Designing a minibinder against a bacterial antibiotic biosynthesis monooxygenase

Target, antibiotic biosynthesis monooxygenase: MIARIWRGTVREADKDIYYEYLQKTGLKEYADTPGNRGVHTLRRIADGKCEFLLLTLWDSWEAIKAFAGPDYEKAVYYPEDDKYLVDRGPKVDHYEVLKS

Starting binder: QDIKDFVIKLSRKVRQLAARVEVKNDKKSIKLLKKLEKKFGDVDQYLMALFLLEAAPGPDYEKEYAETEKEAKKAMKEADKLIAELEKELASN

Here is the predicted structure of the unmutated complex.
């Protein structure tokens, strides 16, 4: 099992509207994607901003590549993300999931 | 249904086509992809507009919703047309 971690920051005032947007777009896509085993959506508030962390869980590298394409370290964005995200990386991190 | 399902399928299709355009790397495919990406932005913007109307309905809610949905469907048809044009161009190795 592989964890794929995405981070993005919005203004604190946008925390609830952006979470609703995620539910209609990226979070819905994960649920509809073969080989996705779930997502933990986390947020924290500091300095007038809200950081989101999406911890996504996957069966295999093949499932991740089918979702994200051959350049799978690139983050997947929807167009309206540009209106809300004040900080985002071009790349996402991947971890092997060990027994916990 | 609906516009949400279309936006997700469109997001996946745009990613797939973008990978193929990167390999082919020709001016015509790149230009078609840019047009498609702009139309994807339009559809997603209409989805967000419908969400905002649902979250805070005003006195003109039903009229505004119907108008926005009509424009969304128009943009969805235009996106499908651009997908077909880009697929045809990519198949013409």
């Amino acid at each position: 099992m592989i964890a794929r971690i995405w981070r993005g920051t919005v203004r604190e005032a946008d925390k609830d509207i952006y979470y609703e947007y995620l539910q209609k777009t990226g979070l819905k896509e994960y649920a509809d994607t073969p080989g996705n085993r779930g997502v933990h959506t986390l947020r924290r508030i500091a300095d007038g901003k809200c950081e989101f962390l999406l911890l996504t869980l996957w069966d295999s590298w093949e499932a991740i590549k089918a979702f994200a394409g051959p350049d799978y370290e690139k983050a997947v964005y929807y167009p309206e993300d540009d209106k809300y995200l004040v900080d985002r990386g071009p790349k996402v991190d991947h971890y092997e999931v060990l027994k916990s | 249904q609906d516009i949400k399902d279309f936006v997700i399928k469109l997001s996946r299709k745009v990613r797939q086509l973008a990978a193929r355009v990167e390999v082919k790397n020709d001016k015509k495919s790149i230009k078609l992809l840019k047009k498609l990406e702009k139309k994807f932005g339009d559809v997603d913007q209409y989805l967000m507009a419908l969400f905002l109307l649902e979250a805070a309905p005003g006195p003109d809610y039903e009229k505004e919703y119907a108008e926005t949905e009509k424009e969304a469907k128009k943009a969805m048809k235009e996106a499908d047309k651009l997908i077909a044009e880009l697929e045809k161009e990519l198949a013409s190795n």

All structures and binding effects here are model predictions, and experiments might show something different.

1. Binder Phe40, in helix 2, rests against target Tyr78 and Pro79. What does the mutation Phe40 to Ile do? Prediction: The variant ranks far lower than the start, which remains the baseline. The model cannot place it reliably, perhaps because Ile lacks the broad aromatic face that suits these two target rings.

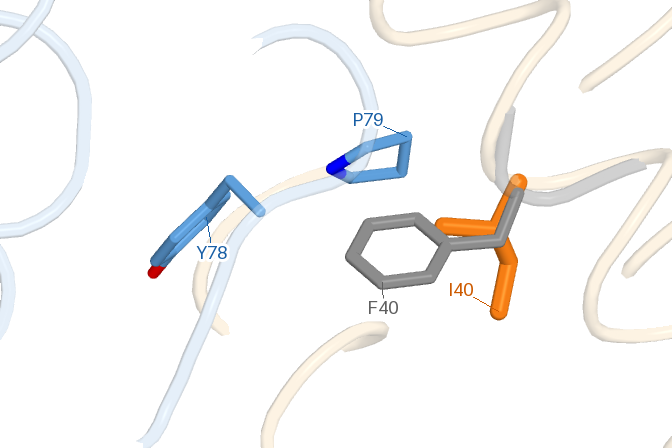
Phe40 to Ile overlaid on the baseline pose, with the old side chain gray, the new one orange, and target Tyr78 and Pro79 blue. Here and below, any dashes link polar atoms that lie close in one sampled model; the discussion ignores those that don't recur across predictions.

2. Binder Ile8, in helix 1, lies against target Lys28 and Glu29. How does Ile8 to Pro fare? Prediction: Modelled affinity rises sharply, making this the baseline. Pro keeps both contacts, and binder Ser11 gains a hydrogen bond to target Glu29, while binder Lys4 and Arg12 lose some contacts. Proline usually strains a helix, but its compact ring may let this one settle more favorably.

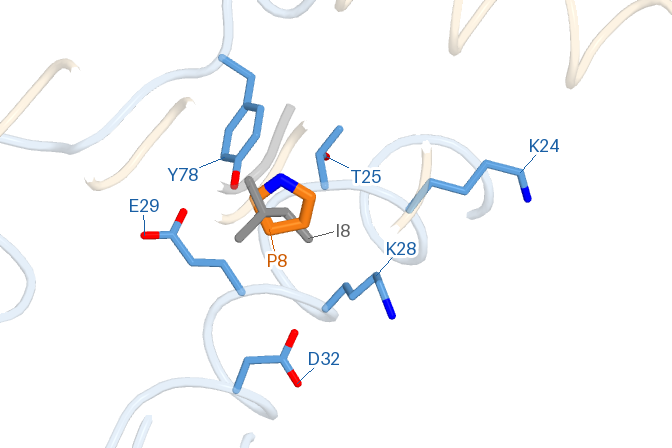
Ile8 to Pro, near target Lys28 and Glu29.

3. Binder Lys4 grazes target Lys24 and Lys28, binder Arg15 engages target Glu29, Phe67 and Val76, and binder Phe51 covers target Ile17, Glu20 and Lys24. What follows from Lys4 to Glu, Arg15 to Pro and Phe51 to Asp? Prediction: The design ranks far lower, with no dependable binding mode. Losing Arg's salt bridge or putting Asp near target Glu20 could each contribute.

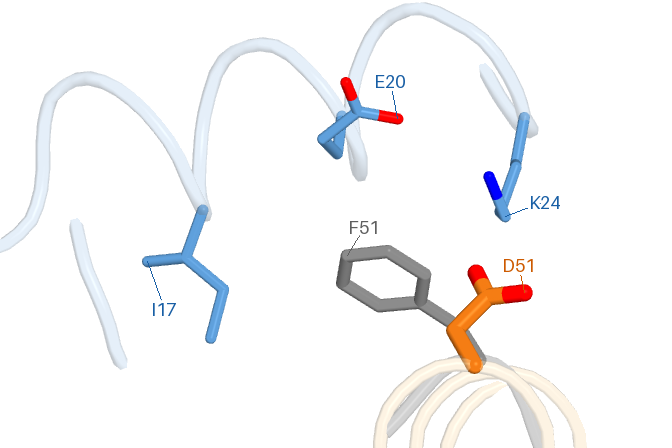
Phe51 to Asp overlaid on the baseline pose, with target Ile17, Glu20 and Lys24.

4. Binder Pro8 meets target Lys28 and Glu29, binder Asp44 hydrogen-bonds to target Tyr21 and the Glu80 backbone, and binder Ala91 has no steady partner. What about Pro8 to Ile, Asp44 to Tyr and Ala91 to Lys? Prediction: Binding is far less likely, by the model, and placement is uncertain. The start had a defined interface with Ile8, so the other mutations probably share the blame.

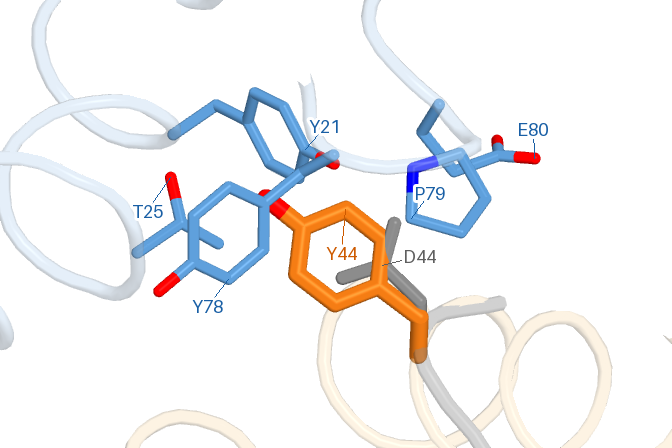
Asp44 to Tyr overlaid on the baseline pose, with target Tyr21, Pro79 and Glu80.

5. How does Pro8 to Leu alone affect the binder where it meets target Lys28 and Glu29? Prediction: It is expected to hurt greatly, and no reliable complex emerges. Both Leu and Ile trail Pro, suggesting that compactness or backbone shape matters more here than hydrophobic bulk.

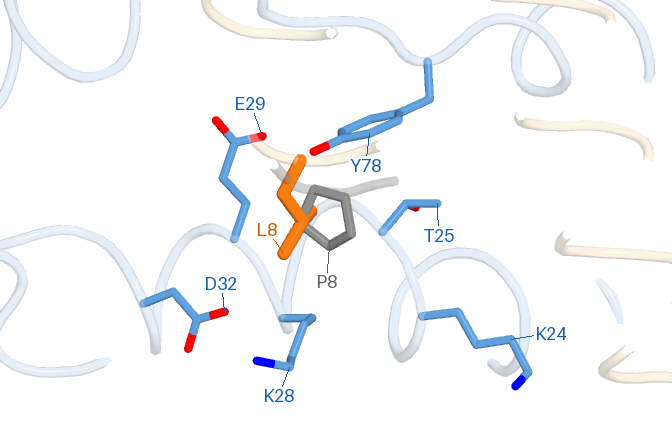
Pro8 to Leu, near target Lys28 and Glu29.

6. Binder Ala19 touches target Pro70, and binder Leu47 skims target Thr25 and Lys24. What do Ala19 to Val and Leu47 to Lys do? Prediction: The pair is far inferior by the score, leaving the binding mode unresolved. Val may crowd its site, or the new Lys may repel target Lys24; the effects are not separated.

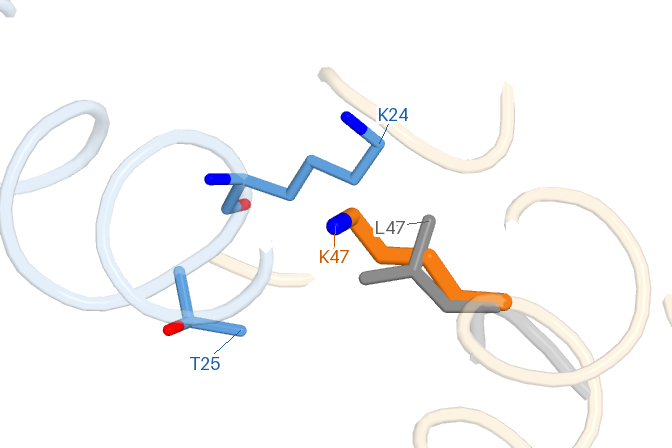
Leu47 to Lys overlaid on the baseline pose, with target Lys24 and Thr25.

7. Binder Lys9 has no lasting contact, binder Phe40 meets target Tyr78 and Pro79, and binder Gln45 leans on target Glu80. How do Lys9 to Ala, Phe40 to Glu and Gln45 to Gly fare? Prediction: Computed affinity falls steeply, with no trustworthy placement. Replacing the aromatic ring with a charge is a plausible cause, given step 1.

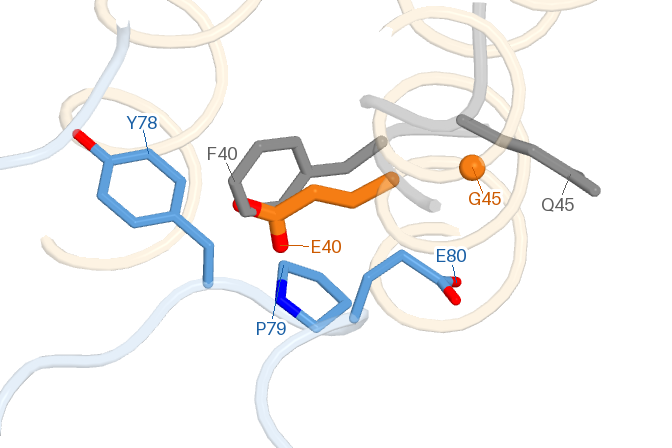
Phe40 to Glu and Gln45 to Gly, with target Tyr78, Pro79 and Glu80.

8. Binder Arg15, in helix 1, forms a salt bridge with the target's Glu29, hydrogen-bonds to its Phe67 backbone and touches its Val76. What does Arg15 to Met do? Prediction: The variant ranks far lower and cannot be placed with confidence. Met is long and flexible but offers neither charge nor a hydrogen-bond donor, which likely explains the loss.

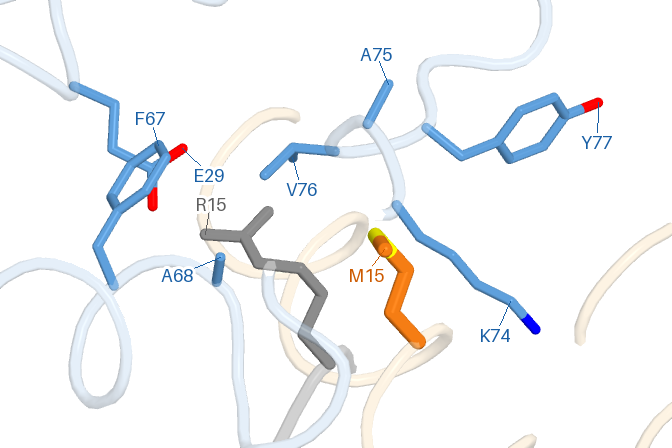
Arg15 to Met, with target Glu29, Phe67 and Val76.

9. Binder Lys4 only brushes target Lys24 and Lys28, binder Gln45 contacts target Glu80, and binder Lys73, in helix 3, has no steady partner. What comes of Lys4 to Phe, Gln45 to Gly and Lys73 to Gln? Prediction: The design ranks higher and becomes the baseline. Phe4 lies against target Lys24 and makes a backbone hydrogen bond to target Lys28. Gly45 hardly reaches the target and Gln73 stays clear, but binder Leu47 gains contact with target Tyr21 and Thr25, and binder Met48 with target Glu80. Removing a positive charge near the target's lysines may help, as may closer seating of helix 2.

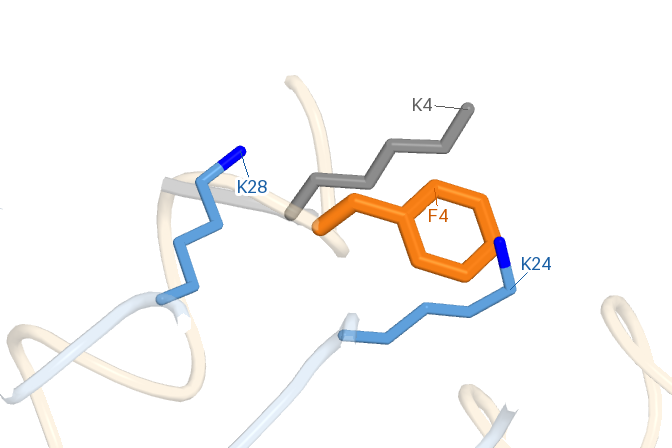
Lys4 to Phe, with target Lys24 and Lys28.

10. Binder Phe40 still covers target Tyr78 and Pro79. What is the effect of Phe40 to Ser? Prediction: Expected affinity falls sharply. Ser only grazes target Pro79, and binder Phe4, Ser11 and Asp44 lose hydrogen bonds. Gains elsewhere, including a salt bridge from binder Arg12 to target Glu29, apparently cannot replace the ring.

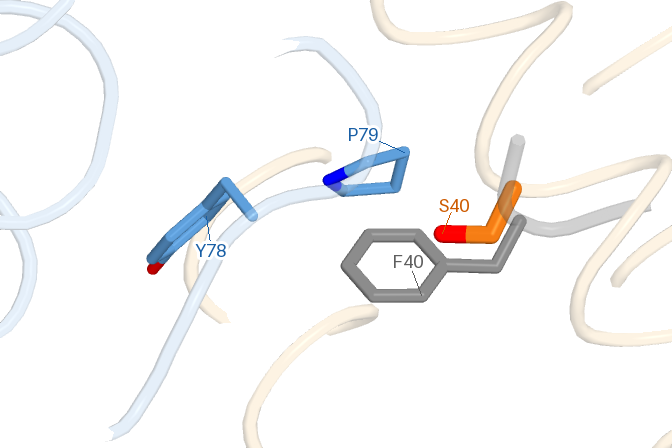
Phe40 to Ser, with target Tyr78 and Pro79.

11. Binder Phe4 contacts target Lys24 and Lys28. What does Phe4 to Tyr change? Prediction: The rank is about the same, and the baseline stays. Tyr keeps the contact with target Lys24 but loses the backbone hydrogen bond, suggesting that neither this bond nor the added hydroxyl matters much.

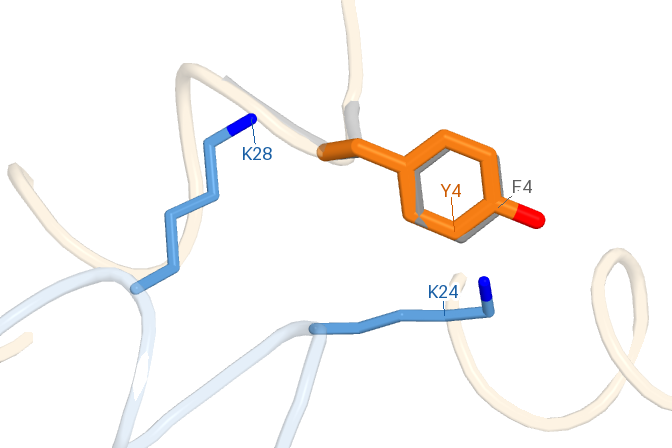
Phe4 to Tyr, with target Lys24 and Lys28.

12. Binder Arg12 hydrogen-bonds to target Thr33, while binder Phe40 meets target Tyr78 and Pro79. How do Arg12 to Lys and Phe40 to Ser fare? Prediction: The model finds binding far less likely. Lys12 merely brushes target Glu29, Ser40 hardly reaches target Pro79, and binder Arg15 loses its hydrogen bond to target Phe67. Ser40 alone caused a large drop, so the effect of Lys12 is unclear.

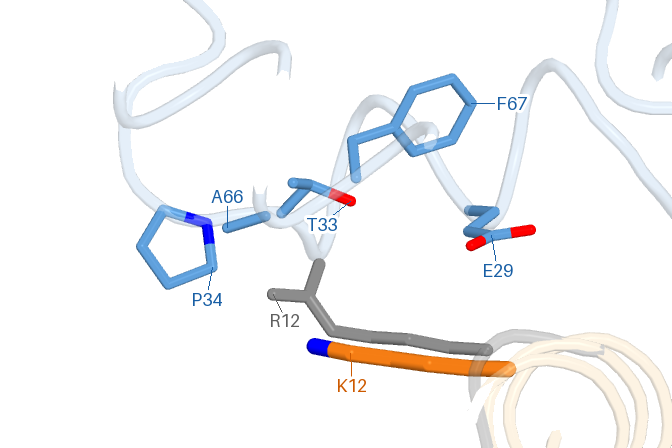
Arg12 to Lys, with target Glu29 and Thr33.

13. Binder Asp44, in helix 2, sits among target Tyr21, Tyr78, Pro79 and Glu80, hydrogen-bonding to Tyr21 and the Glu80 backbone. What does Asp44 to Leu do? Prediction: It is far inferior by the score. Leu touches the same neighbors but makes neither hydrogen bond, so the site seems to need a polar acceptor as well as a fit.

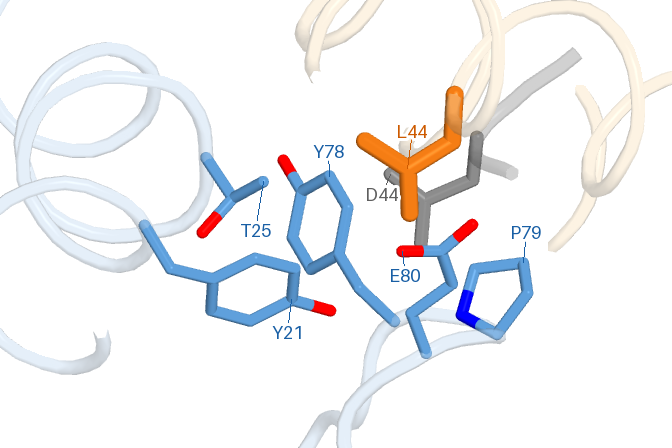
Asp44 to Leu, with target Tyr21, Tyr78, Pro79 and Glu80.

14. Binder Phe4 meets target Lys24 and Lys28, and binder Phe51, in helix 2, covers target Ile17, Glu20 and Lys24. What follows from Phe4 to Leu and Phe51 to Ile? Prediction: Modelled affinity rises, and both mutations enter the baseline. Leu4 keeps the contact with target Lys24, without the backbone hydrogen bond. Ile51 retains its partners and adds target Tyr21, while binder Leu47 shifts from target Tyr21 and Thr25 to Lys24. Smaller aliphatic groups may fit this helical surface better, though neither mutation is tested alone.

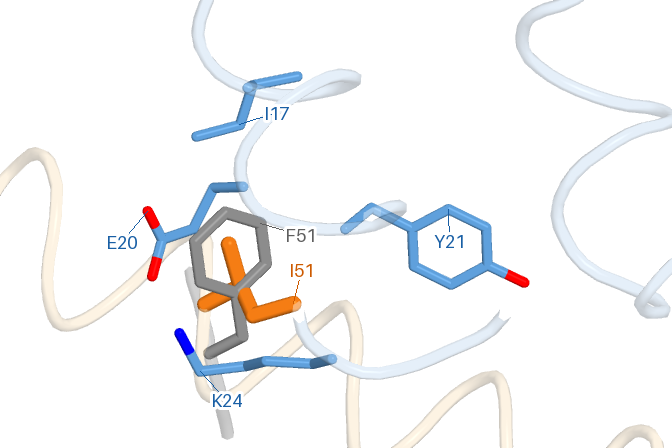
Phe51 to Ile, with target Ile17, Glu20, Tyr21 and Lys24.

15. Binder Gly45 scarcely reaches target Glu80. What about Gly45 to Tyr? Prediction: Computed affinity is essentially unchanged, so Gly stays. Tyr rests against target Glu80, but that extra contact appears to be worth little.

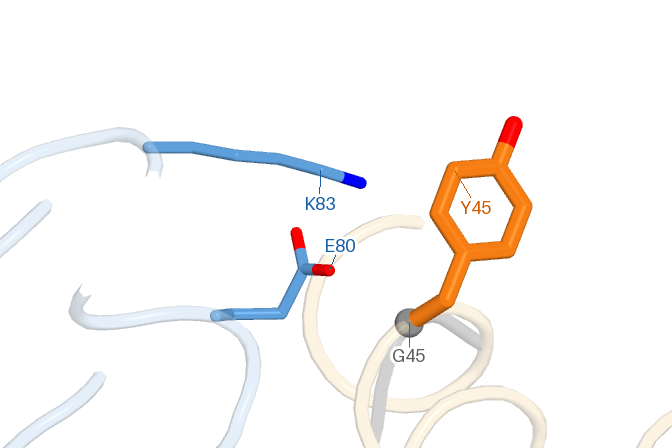
Gly45 to Tyr, with target Glu80 and Lys83.

16. Binder Phe40 lies on target Tyr78 and Pro79, binder Ala55 skims target Ile17, and binder Glu71 has no steady contact. How do Phe40 to Lys, Ala55 to Asp and Glu71 to Lys fare? Prediction: The design ranks lower. Lys40 holds only target Pro79, Asp55 meets target Ile17, and Lys71 stays clear. Binder Glu54 gains a salt bridge to target Lys24 but nears the like-charged target Glu20. Lost contact with target Tyr78 probably contributes to the decline.

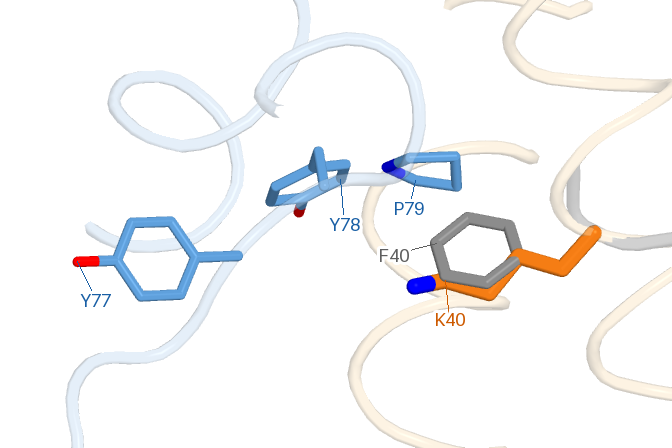
Phe40 to Lys, with target Tyr77, Tyr78 and Pro79.

17. Binder Arg15 still engages target Glu29, Phe67 and Val76. What does Arg15 to Tyr do? Prediction: It is expected to hurt badly. Tyr keeps the contact with target Val76 and hydrogen-bonds to the backbone of target Tyr77. As with Met, the missing salt bridge and bond to target Phe67 are the likely cost.

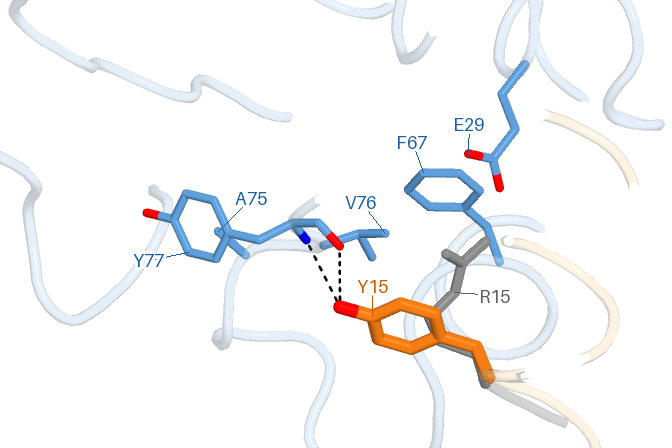
Arg15 to Tyr, with target Glu29, Phe67, Val76 and Tyr77.

18. Binder Asp44 hydrogen-bonds to target Tyr21 and Glu80, and binder Leu52 touches target Ile17. What comes of Asp44 to Tyr and Leu52 to Ile? Prediction: The pair ranks far lower. Ile52 keeps its partner, but Tyr44 makes neither hydrogen bond, and binder Val7 and Phe40 lose contact with target Tyr78. Step 13 makes the loss of Asp the likelier cause, perhaps worsened by crowding.

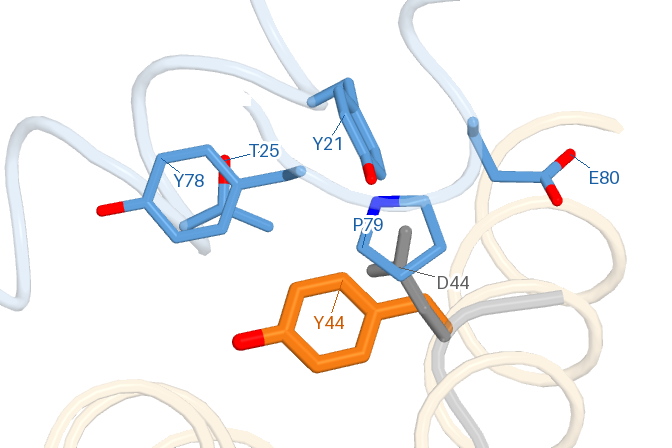
Asp44 to Tyr, with target Tyr21, Thr25, Tyr78, Pro79 and Glu80.

The best design is the baseline from step 14, which ranks far higher than the start. It carries Lys4 to Leu, Ile8 to Pro, Gln45 to Gly, Phe51 to Ile and Lys73 to Gln.

Final binder: QDILDFVPKLSRKVRQLAARVEVKNDKKSIKLLKKLEKKFGDVDGYLMALILLEAAPGPDYEKEYAETEKEAQKAMKEADKLIAELEKELASN

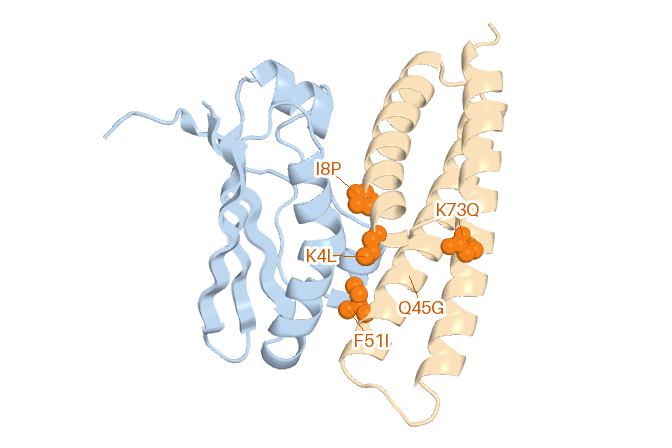
The final complex, with the target pale blue, the binder pale orange and side chains that differ from the start as orange spheres.

The predictions favor a binder whose first two helices carry the interface. Helix 1 does best with compact Pro8 against target Lys28 and Glu29, and positively charged Arg15 reaching target Glu29 and the Phe67 backbone. Helix 2 does best with aromatic Phe40 on target Tyr78 and Pro79, and Asp44 accepting hydrogen bonds from target Tyr21 and the Glu80 backbone. Aliphatic side chains at binder positions 4 and 51, beside target Lys24, are favored as a pair, while position 45 tolerates Gly or Tyr. In the binder, the predictions argue against bulkier aliphatic groups at 8, neutral residues at 15, giving up the ring at 40, and trading the hydrogen bonds at 44 for hydrophobic bulk.